Fitting a nanobody to a DUF4279 protein

A surface built from helices, strands and loops poses a mixed chemical problem. Its greasy side chains can be buried, but any hydroxyl, charge or backbone group covered along with them loses water and needs a new partner. Our site, on a DUF4279 domain-containing protein from Chryseobacterium, is such a surface, and the binder is a nanobody of 121 residues.

Target sequence: MTEYILKIEASKQFFPQITSVLGIEPSKTDYAWELSIKENDEVFTKAIPYFISLIEHKRSELEKIGITGGSVSVWLYKVYIGQCNMEFSPAEMKLLSDHDITLCVSCWEDVKDDQVEKNR

Starting binder: QVQLVESGGGLVQAGGSLRLSCAASGFTFSRTGFHWYRQAPGKEREWVAAINSKGDYTHYADSVKGRFTISRDNAKNTVYLQMNSLKPEDTAVYYCNVVLTDSEGFAYLYWGQGTQVTVSS

Every structure here is a model, and every verdict on binding is a prediction drawn from it, with nothing measured. Numbering runs sequentially along each chain, without an antibody scheme. Each variant makes swaps in the parent, the best binder so far.

At the outset, the binder's CDR2 meets the target's helical S20, V21 and E61, while CDR3 reaches the strand holding L35 to K38. Framework and CDR3 side chains gather around target Y50.

It would seem that R31H with G33Y, both in CDR1, leaves predicted affinity lower. R31 only grazes target E25, and H31 finds no lasting contact. G33 skims target G23, whereas Y33 covers T19, S20, G23 and E25. Binder W111 gains target V43, but binder H35 loses its hydrogen bond to the target's L22 backbone, and binder N52 and Y57 stop pressing against S20. The new ring may displace its neighbours.

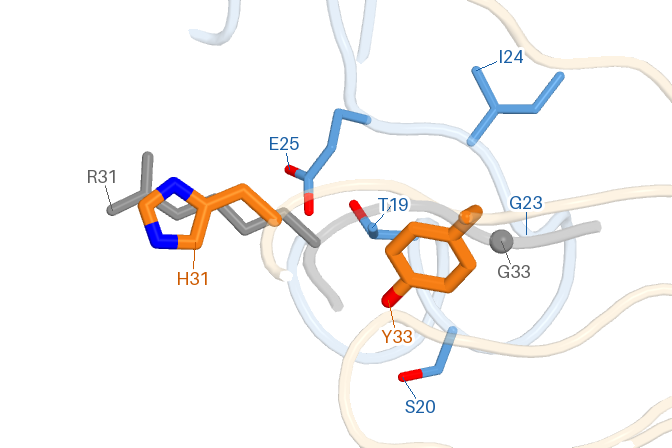
G33Y and R31H near target T19, S20, G23, I24 and E25, with old side chains gray, new ones orange and target residues blue. Here and below, any dashes link polar atoms that lie close in one sampled model; the text goes by what most predictions agree on, which may be fewer bonds.

Against the target, the N52L form is predicted to perform far worse than the parent. In CDR2, N52 rests against target S20; with leucine, the model cannot place the binder reliably. The two side chains are similar in size, so the likely trouble is a branched hydrocarbon replacing a flat, polar amide beside a serine.

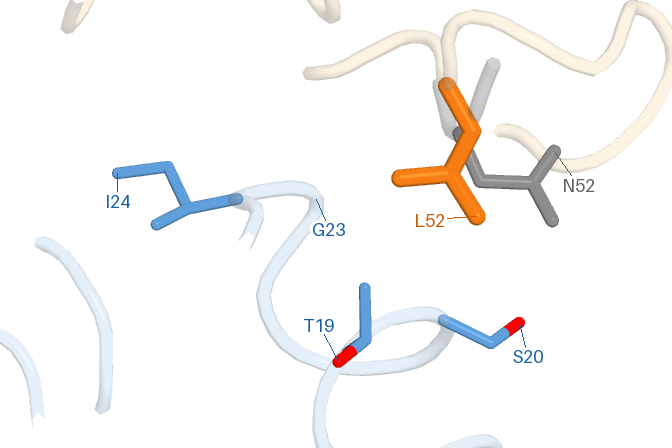
N52L beside target T19, S20, G23 and I24.

Consider R31Y with G33S, which is expected to worsen binding sharply. The original CDR1 residues merely brush target E25 and G23, yet the variant has no dependable bound arrangement. Such faint contacts do not explain the loss, though glycine may matter for loop shape.

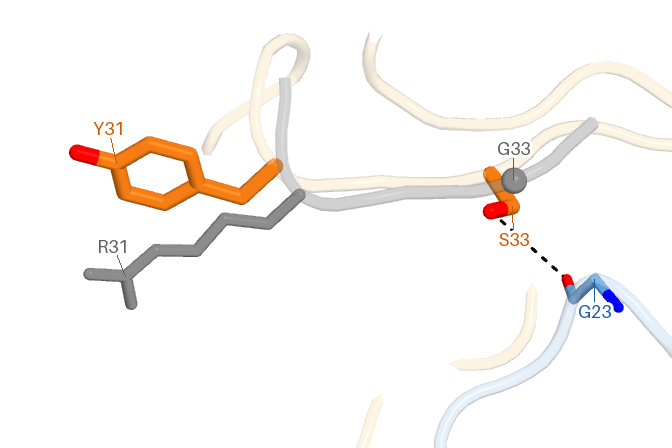
G33S and R31Y, with target G23.

With F106E and L109H in place in CDR3, the binder is predicted to underperform the parent badly. F106 lies against target E3 and K38, and L109 against I37, T45 and Y50. The variant's position on the target is uncertain. Glutamate might be repelled by E3, and histidine might be too polar for its patch, but we cannot separate the two.

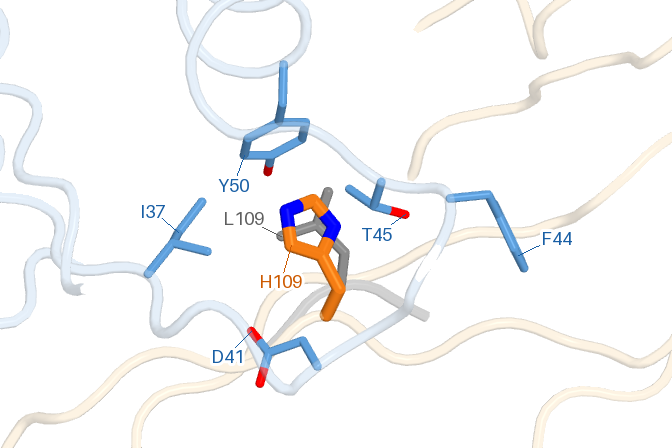
L109H among target I37, D41, F44, T45 and Y50.

It would seem that N97S leaves modelled affinity much lower. N97, at the base of CDR3, both touches and hydrogen bonds to target Y50, and the serine variant yields no trustworthy complex. Serine is polar too, but perhaps too short to fill the same space.

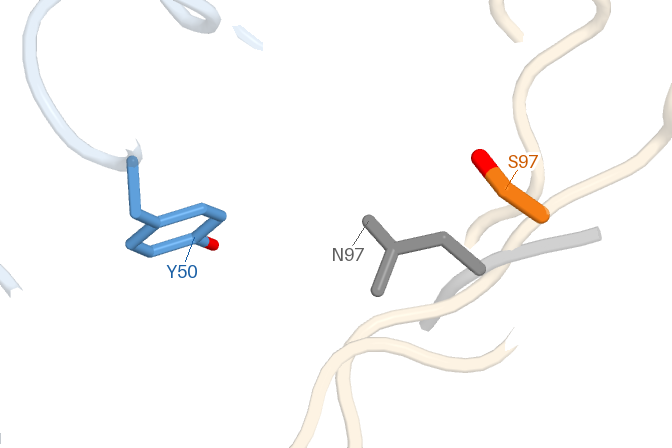
N97S next to target Y50.

Against the target, the V99L form fares far worse than the parent in prediction. V99 in CDR3 nestles against target I24 and Y50, while the leucine version fails to settle convincingly. Both are hydrophobic, which suggests a problem of shape: leucine is longer and branches farther from the backbone.

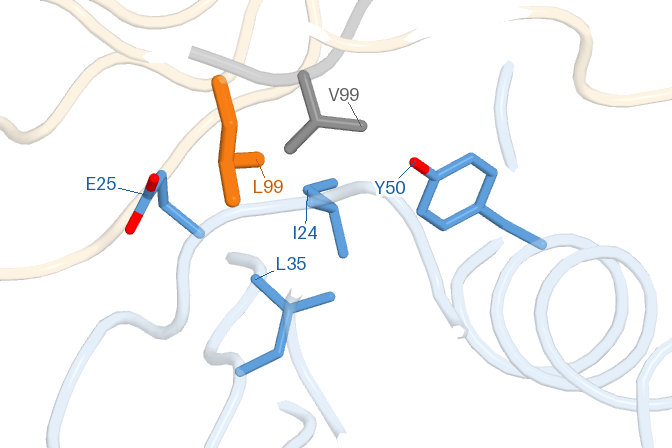
V99L among target I24, E25, L35 and Y50.

Consider Y57R with L109M, which is computed to weaken binding greatly. Binder Y57 in CDR2 covers target S20 and V21 and hydrogen bonds to E61, while L109 meets I37, T45 and Y50. Arginine could in principle pair with E61, but no reliable complex emerges. Either flexible replacement could be responsible.

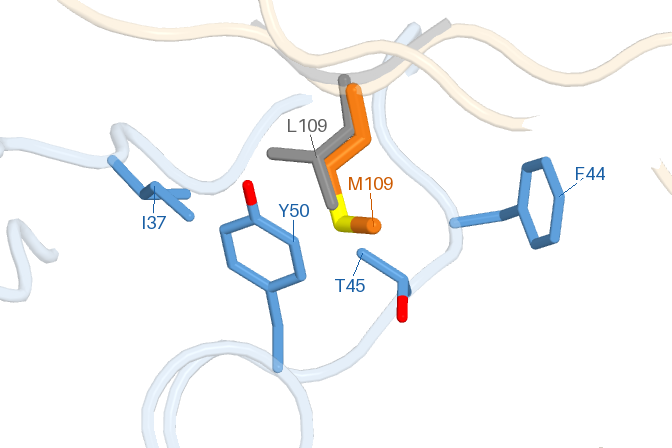
L109M near target I37, F44, T45 and Y50.

With L109Y in place, the binder is expected to fall far short of the parent. Leucine's fit against target I37, T45 and Y50 gives way to an uncertain placement. This swap stands alone, so we can infer that the spot poorly accommodates a long ring with a polar tip.

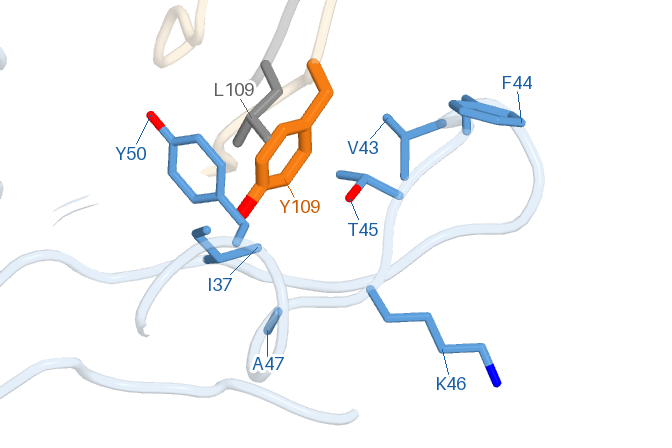
L109Y with target I37, T45, Y50 and their neighbours.

It would seem that T101I leaves predicted affinity higher. In CDR3, threonine hardly reaches target E25 and S27, whereas isoleucine sits against P26 and S27. It keeps threonine's branching and offers more hydrocarbon, plausibly a good match for a proline ring. The gain comes even though binder N97 and V99 lose contact with target Y50, so that N97 hydrogen bond is not indispensable. This variant becomes the parent.

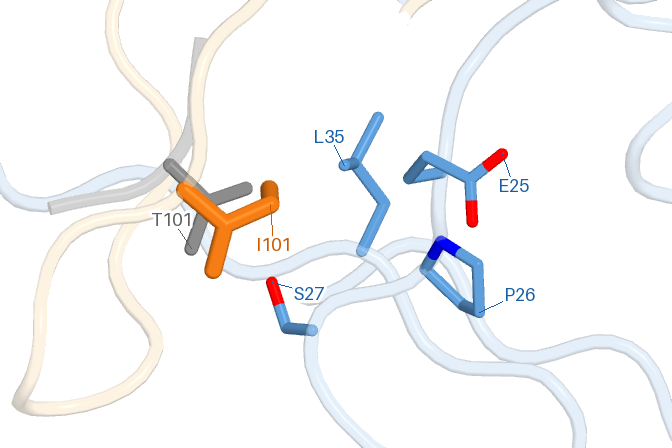
T101I beside target E25, P26, S27 and L35.

Against the target, the Y57N form is predicted to perform on a par with the parent. Binder N57 gives up tyrosine's contact with target V21 and its bond to E61, but stays against S20 and hydrogen bonds to it. Binder V99 also regains target Y50. These changes may roughly cancel, and the parent keeps Y57.

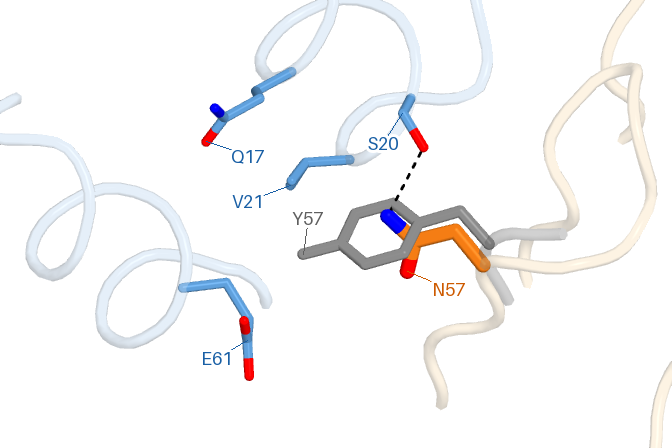
Y57N near target Q17, S20, V21 and E61.

Consider N52Y with I101W, which is modelled as a severe loss of binding. In this parent, N52 hydrogen bonds to target S20 as well as touching it, and I101 meets P26 and S27. With both rings, the binder has no credible placement. Crowding at either site is a reasonable guess.

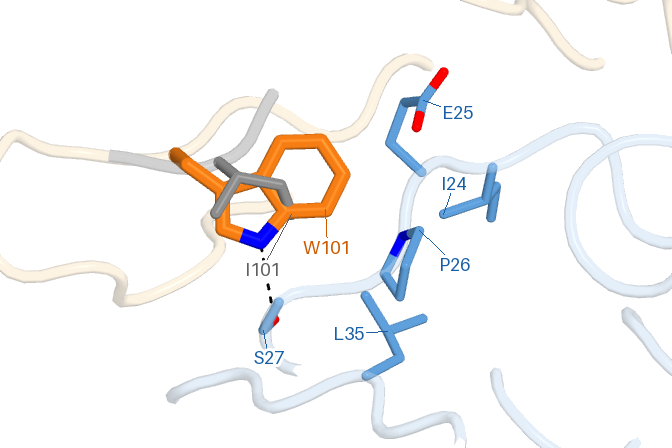
I101W near target I24, E25, P26, S27 and L35.

With Y108H and L109M in place in CDR3, the binder underperforms the parent by a wide predicted margin. Position 108 trades a glancing contact with target K38 for one with D41. L109, which in this parent meets only target Y50, becomes a methionine that also reaches T45. The contacts leave the loss unexplained.

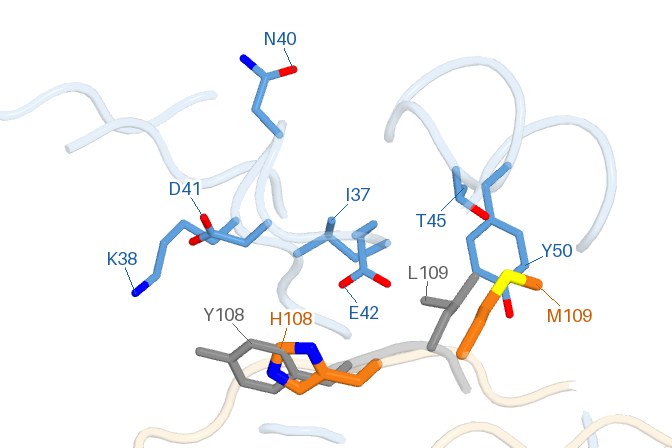
L109M and Y108H near target I37, K38, D41, T45 and Y50.

It would seem that F34M with L109V leaves computed affinity higher. Position 34 in CDR1 just skims target G23 either way. V109 adds target T45 to leucine's contact with Y50, and binder N97 and V99 return to Y50, with the N97 hydrogen bond restored. Compact valine may let CDR3 sit closer, although M34 could contribute from within the fold. Both swaps pass into the new parent.

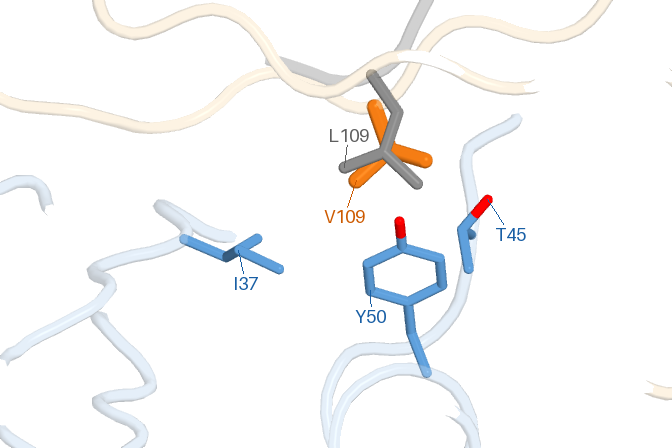
L109V against target I37, T45 and Y50.

Against the target, the N52H form is expected to perform worse than the parent. Histidine still touches target S20 but loses asparagine's hydrogen bond. Taken with the leucine result, this suggests that the position needs a small polar group of the right geometry. N52 stays.

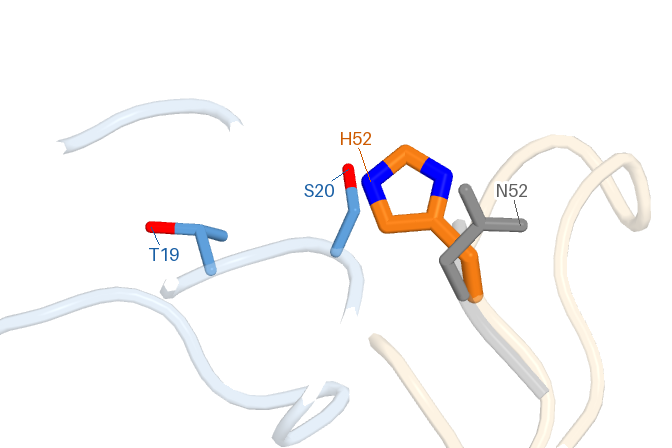
N52H beside target T19 and S20.

Consider A107G with V109I, which is predicted to improve binding. Glycine gives up alanine's contact with target L35 but keeps the backbone-to-backbone hydrogen bond with S36. I109 retains target T45 and Y50 and adds I37. Its extra carbon may fill the patch while glycine lets CDR3 adjust, though neither swap is tested alone. Both are carried forward.

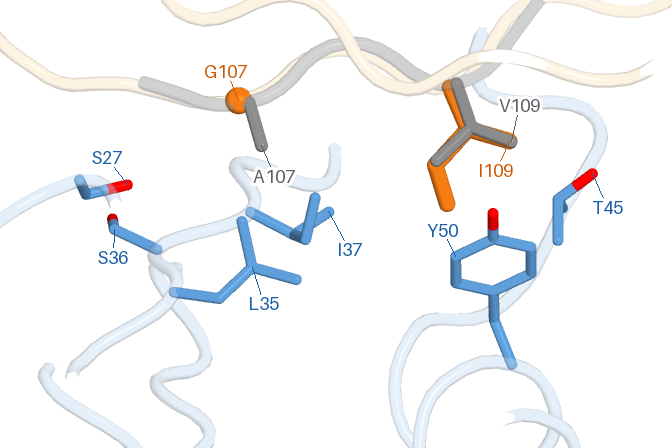
A107G and V109I with target S27, L35, S36, I37, T45 and Y50.

With G33F and I109P in place, the binder is predicted to trail the parent by far. P109 meets the same target residues as isoleucine, although it constrains the backbone. F33 spreads over target T19, S20, G23 and I24, where glycine only brushes G23. Meanwhile binder H35 loses target I24 and its bond to the L22 backbone, and binder N52 loses its bond to S20. The echo of G33Y suggests that a ring here disrupts neighbouring contacts, but proline may share the blame.

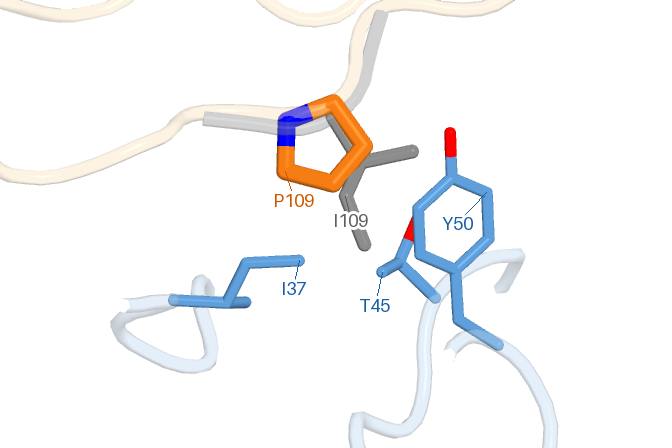
I109P near target I37, T45 and Y50.

The best design overall carries F34M, T101I, A107G and L109I. Its modelled interface is confident, and it is predicted to bind far better than the start.

Final binder: QVQLVESGGGLVQAGGSLRLSCAASGFTFSRTGMHWYRQAPGKEREWVAAINSKGDYTHYADSVKGRFTISRDNAKNTVYLQMNSLKPEDTAVYYCNVVLIDSEGFGYIYWGQGTQVTVSS

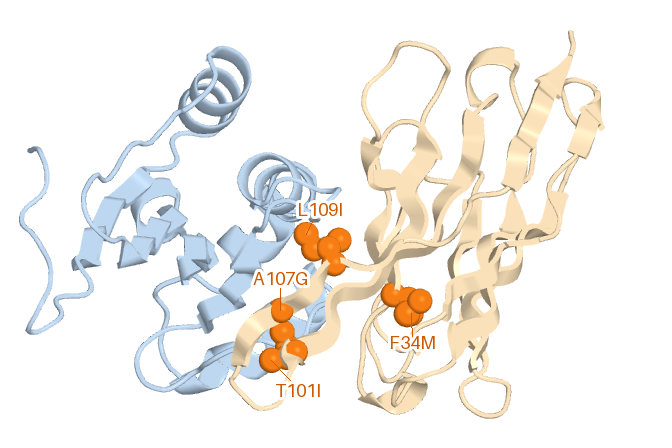
The final complex, with the target pale blue, the binder pale orange and side chains that differ from the start as orange spheres.

What does this target want? Around its Y50, the predictions favor binder N97's amide, a compact valine at 99, and a hydrophobe branched near the backbone at 109, best of all isoleucine alongside G107. Binder Y37 and W111 flank that tyrosine and hydrogen bond to target S53 and T45. Isoleucine is favored over threonine at 101, although it is not among the final model's main contacts.

Elsewhere, the favored design keeps hydrogen bonds from binder H35 to the target's L22 and G23 backbone, from N52 to S20, and from the backbones of G105 and G107 to S27 and S36. Binder F106 lies against target E3 and K38, and binder W47 and H59 meet target H57 and K58. Binder position 57 accepts tyrosine or asparagine. The predictions argue against replacing N52, shortening N97, lengthening V99 or putting tyrosine at 109. Less directly, since those swaps come in pairs, they warn against side chains at 33 and against methionine, histidine or proline at 109.